Target, the bacterial toxin RelG: MAEYRIRILGAASQELERLDKPIGHRIVQRINWLAANLDAIRLEALTGDLAGLYKLRVGDYRVIYEVLWDEKIIVIHAIGHRREIYRRR

Starting design, an 88-residue minibinder: SIFLEGLSPKEAKKEIARYARIQELGAELKPYLKKGGASRGAEKAVEDNAKNYSEKERKELRKEFAAERDVVDKKAAPRFKEVDRLFD

Predicted complex (target, then binder):
Amino acid sequence: MAEYRIRILGAASQELERLDKPIGHRIVQRINWLAANLDAIRLEALTGDLAGLYKLRVGDYRVIYEVLWDEKIIVIHAIGHRREIYRRR
Amino acid sequence: SIFLEGLSPKEAKKEIARYARIQELGAELKPYLKKGGASRGAEKAVEDNAKNYSEKERKELRKEFAAERDVVDKKAAPRFKEVDRLFD
């Protein structure tokens, strides 16, 4: 049975710390649910400059993640409001 | 884990019910996790060993894996839709 570990990158971790606690907890609940159910979930792939990454929806928030299938690790790249998540760099 | 801090009794009851339903749906999805994981593992093995397959063979195998996943997806879909709504 596949068990996926979670690794949250610094930028995403900082965003979790800034969010109001109720929404932050809900996002973490969704990420943990993803890790527990990843092998059966239909993943939403991103395109363009974000090809190779996936998105996870939590209310008005989005989690951008990568899956290291061999290592069984989910890498959380970014967390943010849907209006802001794709604005950057 | 569940977060009830700052909620009224009515809000807390609703959040407890939501969390319980999410856990229940996870348990109901467990058989599909096993089947989905096996299919994904088989597809990964073919891709990692692509040099041992012709292009025609890989195309045929990709269709077979997609069909297997489609069956699992269709059986699990109502439960995933409910989970998605509970996280909306």
């Amino acid at each position: 049975m596949a068990e996926y570990r979670i690794r949250i990158l610094g930028a995403a971790s900082q965003e979790l710390e800034r969010l109001d606690k109720p929404i932050g907890h809900r996002i973490v609940q969704r990420i943990n649910w993803l890790a527990a159910n990843l092998d059966a979930i239909r993943l939403e792939a991103l395109t363009g400059d974000l090809a190779g990454l996936y998105k996870l929806r939590v209310g008005d928030y989005r989690v951008i993640y990568e899956v290291l299938w061999d290592e069984k690790i989910i890498v959380i790249h970014a967390i943010g409001h849907r209006r802001e998540i794709y604005r950057r760099r | 884990s569940i977060f009830l801090e700052g909620l009224s009794p009515k809000e807390a009851k609703k959040e407890i019910a939501r969390y319980a339903r999410i856990q229940e749906l996870g348990a109901e999805l467990k058989p599909y996790l096993k089947k989905g994981g096996a299919s994904r593992g088989a597809e990964k093995a073919v891709e990692d060993n692509a040099k041992n397959y012709s292009e025609k063979e890989r195309k045929e195998l990709r269709k077979e894996f997609a069909a297997e996943r489609d069956v699992v997806d269709k059986k699990a879909a109502p439960r995933f839709k409910e989970v998605d709504r509970l996280f909306d």

The site centred on a helical stretch of RelG running from a basic patch (Lys21, His25, Arg26, Arg30) past Trp33 to Asp39 and Ala40, with target loop residues Gly59, Trp69 and Asp70 alongside. The binder covered it with two helices and an N-terminal loop. All structures and outcomes here were computed, and no affinity was measured. Each mutant was made from, and compared with, the best binder so far, called the working design.

The first mutation, F3Y, altered a loop phenylalanine that lay against target Lys21, Pro22 and His25. The sequence containing F3Y was predicted to bind much more tightly and became the working design. Tyrosine kept the same partners, while binder Val72 and Asp73 gained contacts with target Ala40 and Arg42, respectively. A more polar ring may suit this patch, although the local contacts did not explain the size of the gain.

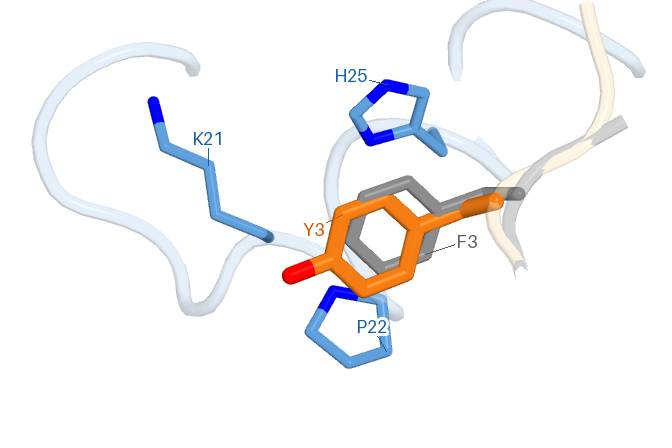
F3Y beside target Lys21, Pro22 and His25, with the old side chain gray, the new one orange and target residues blue. The close-ups each come from a single predicted structure, whose polar contacts are dashed; the text goes by what most predictions agree on, which may be fewer bonds.

Y3L and F87E together replaced that tyrosine and binder Phe87, which touched target Gln29, Arg30 and Val58 and shared a backbone hydrogen bond with target Gly59. The pair was flagged for a large predicted affinity loss. No reliable pose emerged, and the cost could not be divided between the two lost rings.

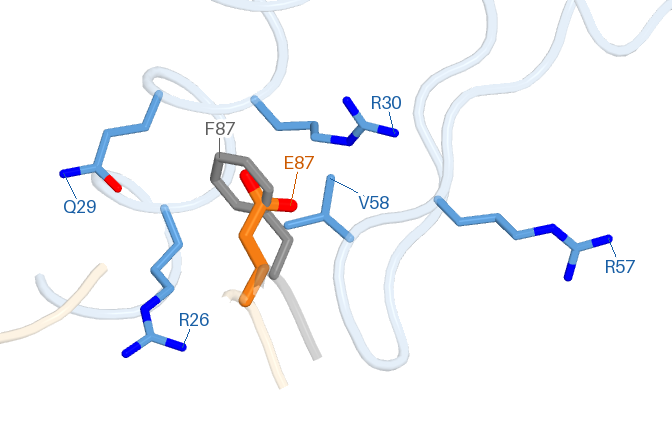
F87E laid onto the earlier pose, near target Arg26, Gln29, Arg30 and Val58.

R40E and V72T changed an arginine that formed a salt bridge with target Asp39 and touched target Trp69, and a valine resting on target Ala40. Predicted binding dropped sharply, and the binder could not be placed with confidence. Repulsion between the new glutamate and target Asp39 was plausible, but neither mutation was tested alone.

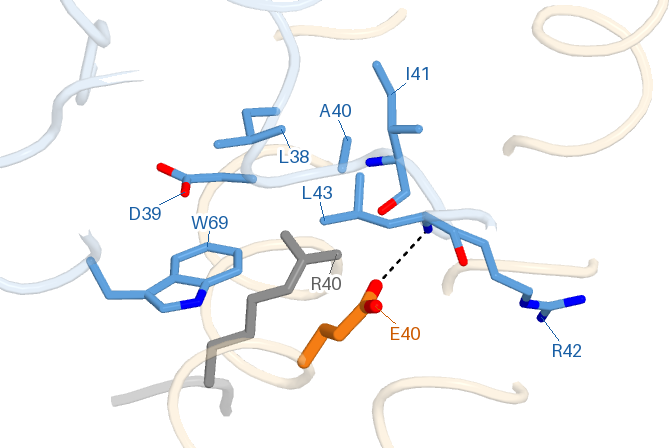
R40E near target Asp39, Arg42 and Trp69.

R40L removed the same arginine, this time with L33M, at a leucine contacting target Asn37, Asp39 and Ala40. Grafting both onto the working design greatly loosened its modelled grip. No dependable complex resulted. Leucine cannot form the salt bridge, though the methionine may also have contributed.

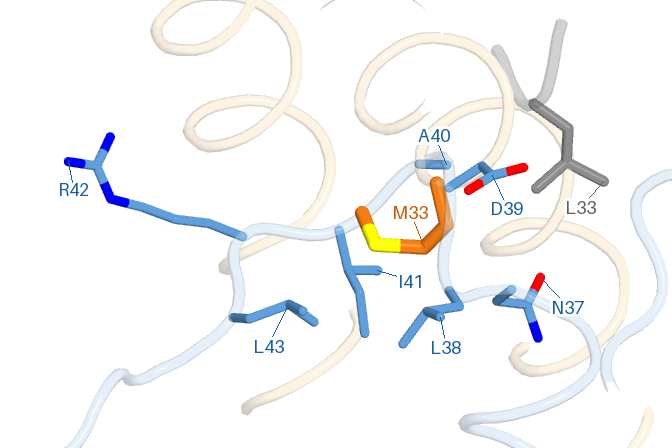
L33M laid onto the earlier pose, near target Asn37, Asp39 and Ala40.

Y19T and G26F fell in the binder's first helix, where Tyr19 leaned on target Gln29 and Gly26 grazed target Trp33 and Asn37. The combination was predicted to be strongly detrimental to binding. The pose became uncertain, perhaps through loss of the tyrosine contact, crowding by the new ring, or both.

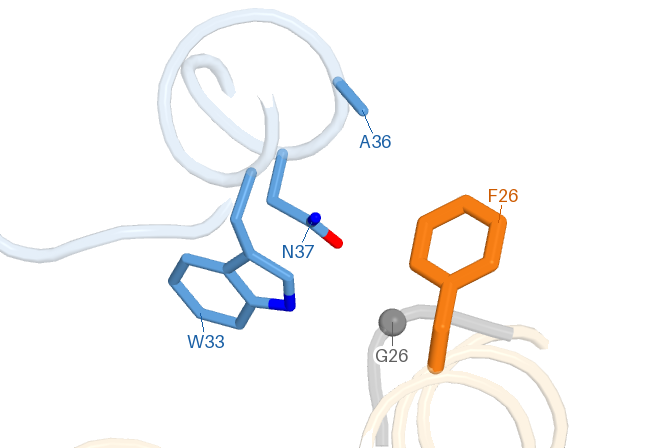
G26F near target Trp33, Ala36 and Asn37.

L33A shortened the leucine that met target Asn37, Asp39 and Ala40. Against the working design, this mutant lost on predicted affinity. Alanine only brushed target Asp39 and Ala40, and binder Leu29 and Val72 lost contacts nearby, suggesting that the leucine had helped seat this region.

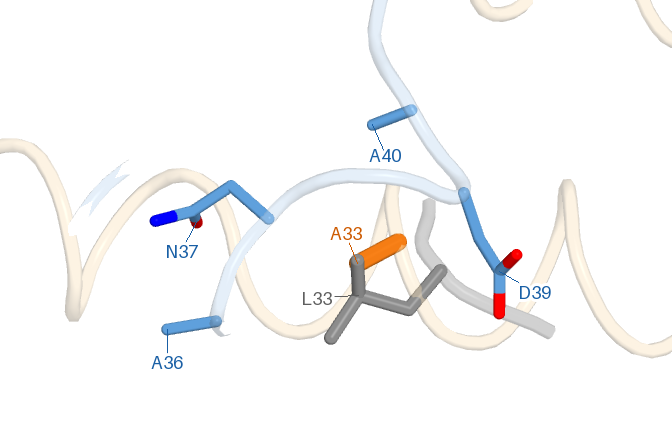
L33A near target Asn37, Asp39 and Ala40.

L33P replaced the same first-helix leucine with proline. The sequence containing it was predicted to bind far more loosely and gave no trustworthy pose. Proline lacks the backbone hydrogen-bond donor that a helix needs, so it probably distorted this segment.

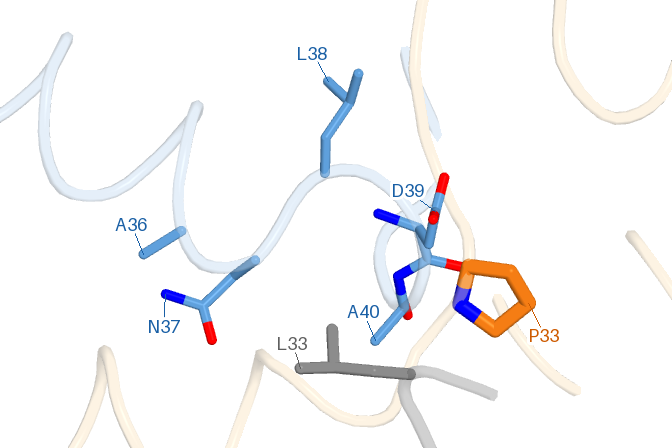
L33P laid onto the earlier pose, near target Asn37, Asp39 and Ala40.

Y3L alone exchanged the ring lying on target Lys21, Pro22 and His25 for a branched side chain. The prediction flagged a large affinity loss. Leucine no longer reached target Pro22, and several first-helix contacts disappeared, although binder Glu5 gained a salt bridge to target Lys21. Hydrophobicity alone appeared insufficient here.

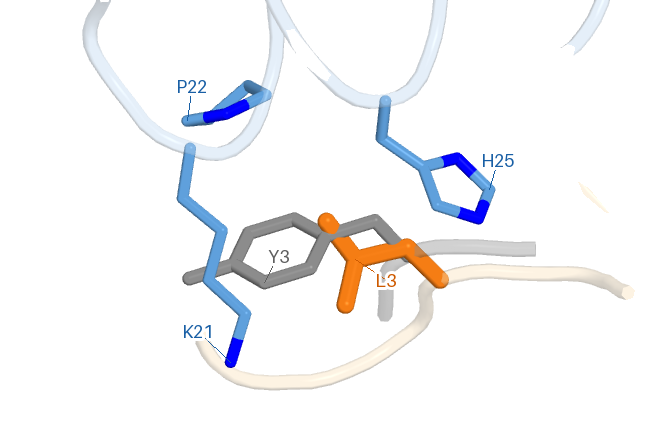
Y3L beside target Lys21, Pro22 and His25.

F80N substituted a second-helix phenylalanine that sat against target Trp33 and Ile41. Predicted binding rose, and F80N joined F3Y in the working design. The asparagine hydrogen-bonded to the backbone of target Ala40, and binder Arg69 to that of target Asp39. Pairing with these backbone groups may have outweighed the lost nonpolar packing.

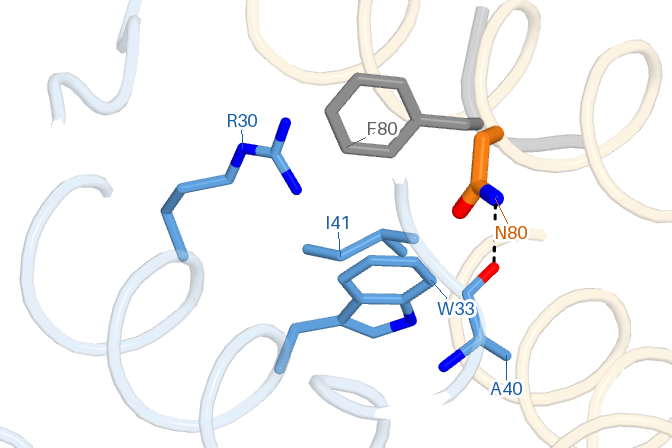
F80N near target Trp33, Ala40 and Ile41.

L86Q changed a leucine near the end of the second helix that made only glancing contact with target Arg26. Adding it to the working design greatly weakened the modelled grip and left no reliable pose. So marginal a contact did not explain the loss; the leucine may instead have supported the binder's own fold.

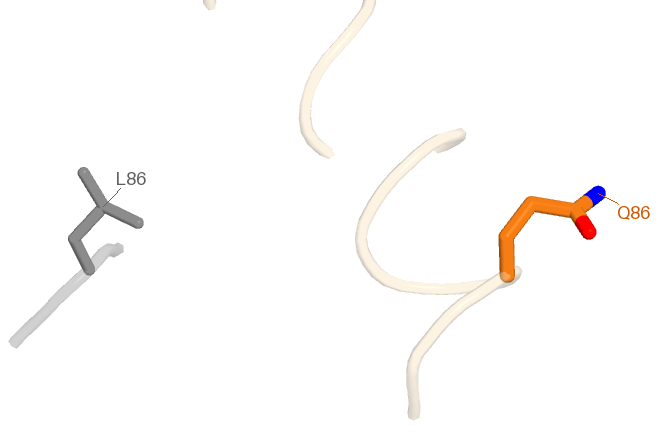
L86Q laid onto the earlier pose, with no target residue close enough to be drawn.

L33A was then combined with D73Y. The leucine touched target Asn37, Asp39 and Ala40, and the second-helix aspartate formed a salt bridge with target Arg42. The pair was predicted to be highly beneficial for binding, and both mutations were carried forward. The tyrosine spread across target Ala40, Ile41 and Arg42, the alanine touched target Asp39, and binder Lys30 gained a hydrogen bond to the backbone of target Ala36. The broad tyrosine contact was a plausible contributor, as L33A alone had been unfavorable in an earlier background, but D73Y was never isolated.

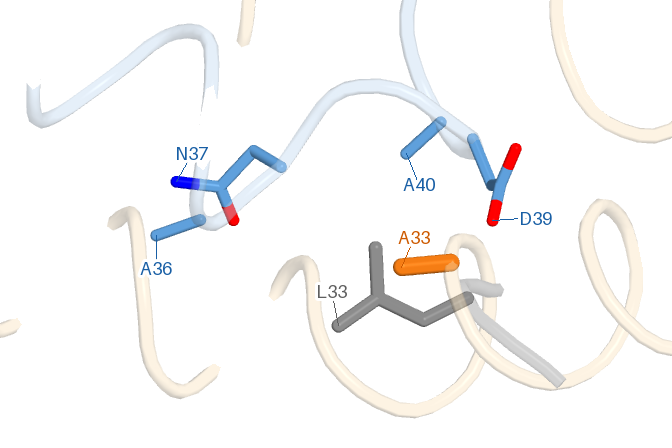
L33A, made together with D73Y, near target Ala36, Asn37, Asp39 and Ala40.

F87E alone removed the ring that now lay across target Arg26, Gln29 and Arg30. This mutant lost heavily to the working design on computed affinity. The glutamate formed a salt bridge with target Arg26, but binder Glu15 lost its own, and the backbone bond to target Gly59 disappeared. Charge pairing apparently could not replace a ring lying along the stems of these long side chains.

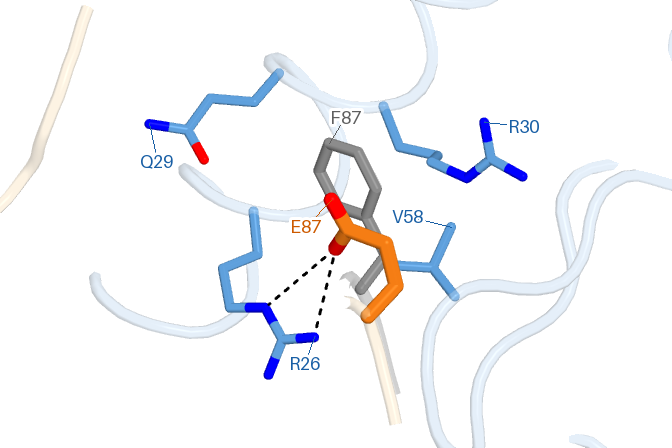
F87E near target Arg26, Gln29, Arg30 and Val58.

D84S replaced a second-helix aspartate that was salt-bridged to target Arg30. The resulting sequence was predicted to bind about as tightly as before and was not adopted. Serine hydrogen-bonded to the same arginine, suggesting that a neutral polar partner sufficed.

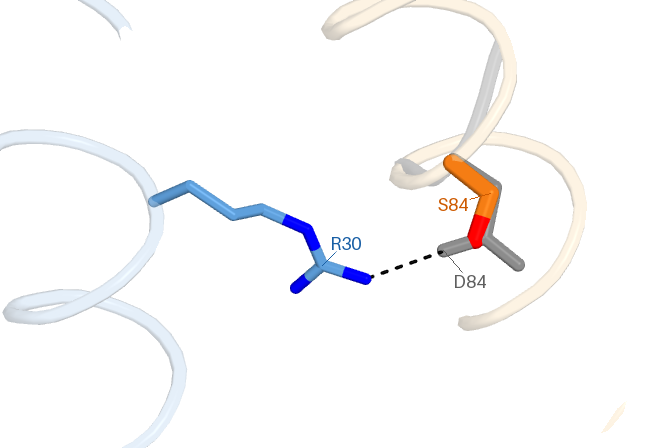
D84S beside target Arg30.

Y3H put a smaller ring in place of the tyrosine on target Lys21, Pro22 and His25. It registered as making little difference to predicted affinity, and tyrosine was retained. Histidine rested only on target His25, so touching Pro22 seemed dispensable. Tyrosine and histidine both offer an aromatic ring with a polar group, which could explain why they fared better than phenylalanine and leucine.

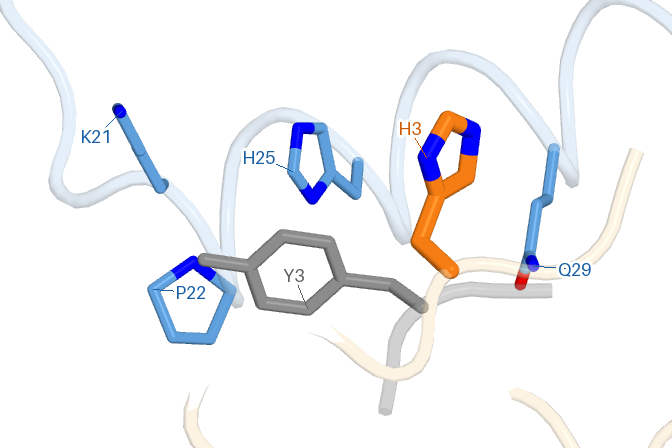
Y3H near target Lys21, Pro22, His25 and Gln29.

E15V and F87L changed the first-helix glutamate paired with target Arg26 and the ring covering target Arg26, Gln29 and Arg30. Modelled binding fell steeply. Valine made no lasting target contact, and leucine kept target Gln29 and Arg30 but lost Arg26 and Gly59. Both mutations thus withdrew from target Arg26, a likely cost that could not be assigned to either alone.

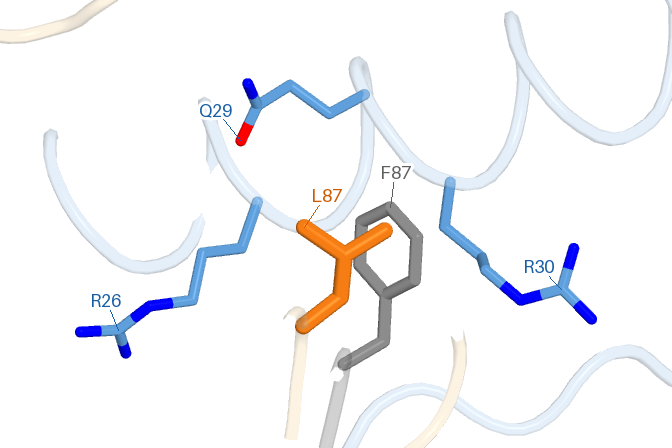
F87L near target Arg26, Gln29 and Arg30.

G36K added a long side chain at a first-helix glycine that scarcely reached target Asp39. Grafting it onto the working design loosened the predicted grip considerably. Lysine hydrogen-bonded to the backbone of target Asp39 and Ile41, but binder Tyr73 lost its packing against target Ala40 and Ile41. The new bonds may have displaced a more valuable contact.

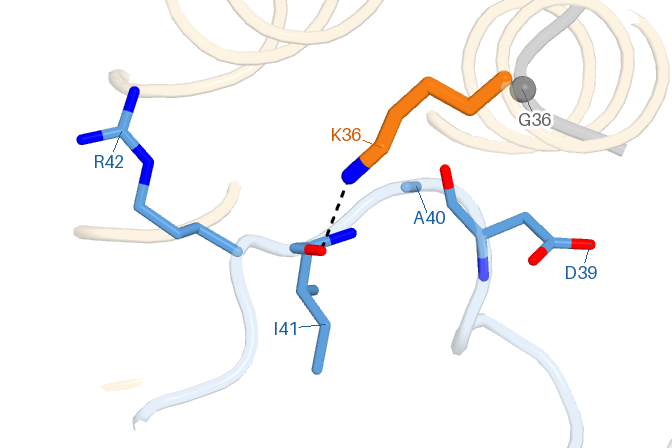
G36K near target Asp39, Ala40, Ile41 and Arg42.

A33Y enlarged the alanine resting on target Asp39. The mutation was computed to be detrimental to binding. Tyrosine reached target Asn37, Asp39 and Ala40, as leucine once had, but binder Lys30 lost its bond to target Ala36. In this background, extra bulk may have kept the first helix from settling closely.

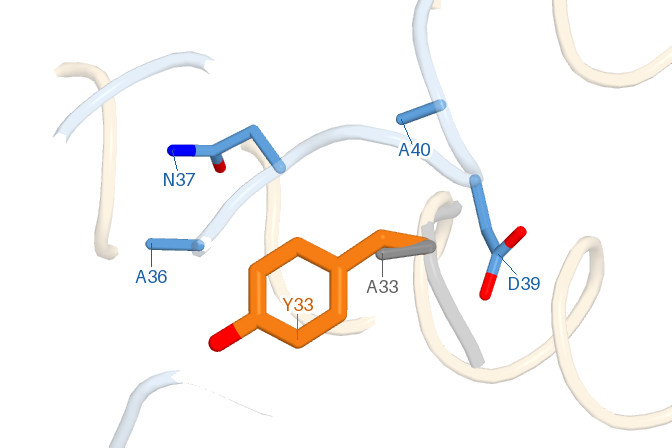
A33Y near target Ala36, Asn37, Asp39 and Ala40.

G36Y placed a ring at the glycine bordering target Asp39. The mutant trailed the working design by a wide margin in predicted affinity. Tyrosine lay against target Asp39 and no contacts were lost, so the contacts did not explain the result. Together with G36K, it suggested little tolerance for bulk here.

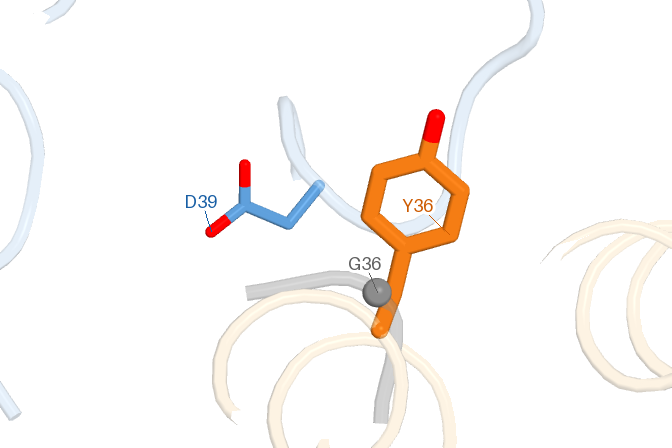
G36Y beside target Asp39.

Y3E and F87D put acids in place of the rings on target Lys21, Pro22 and His25 and on target Arg26, Gln29 and Arg30. The sequence containing both was predicted to bind much more loosely. Glutamate kept the tyrosine's partners, while aspartate formed a salt bridge with target Arg30 but lost target Arg26, Gln29 and Gly59. Complementary charge again seemed a poor substitute for aromatic surface, though the two effects were not separated.

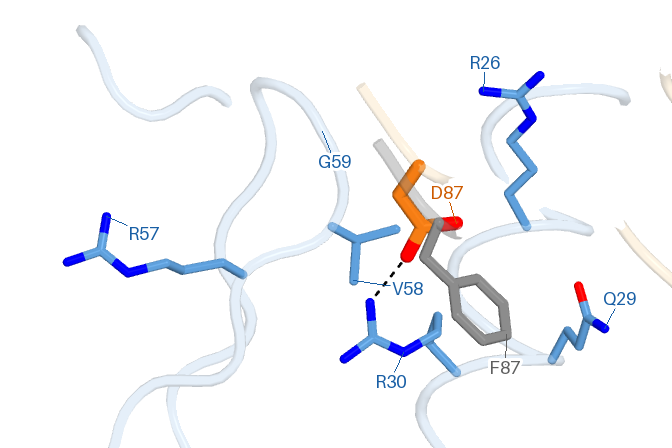
F87D near target Arg26, Gln29, Arg30, Val58 and Gly59.

The best design overall carried F3Y, L33A, D73Y and F80N. Its interface was modelled with confidence, and its predicted binding was far stronger than that of the starting design.

Final design: SIYLEGLSPKEAKKEIARYARIQELGAELKPYAKKGGASRGAEKAVEDNAKNYSEKERKELRKEFAAERDVVYKKAAPRNKEVDRLFD

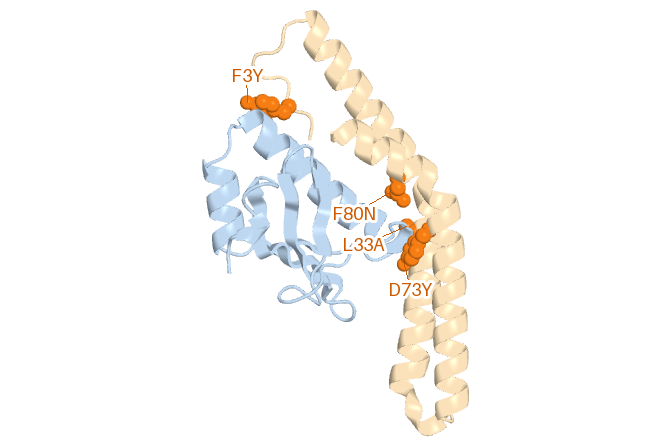
The final complex, with RelG pale blue, the binder pale orange and side chains that differ from the start as orange spheres.

Overall, the predictions favored aromatic side chains at three binder positions: tyrosine or histidine at 3 against target His25, phenylalanine at 87 across target Arg26, Gln29 and Arg30, and tyrosine at 73 over target Ala40, Ile41 and Arg42, the last tested only with alanine at 33. Binder position 80 did better with asparagine, bonded to the backbone of target Ala40, than with phenylalanine, and position 84 accepted aspartate or serine opposite target Arg30. The best design also kept binder Ile22, Leu29 and Val83 around target Trp33, and salt bridges from binder Glu15, Arg40 and Lys44 to target Arg26, Asp39 and Asp70, respectively, although none of these positions was varied alone.

The predictions disfavored trading the binder's rings at 3 and 87 for leucine or acids, even opposite basic target residues, though some of those exchanges were seen only in pairs. They also weighed against bulky replacements for binder Gly36, proline or tyrosine at position 33, and glutamine in place of binder Leu86.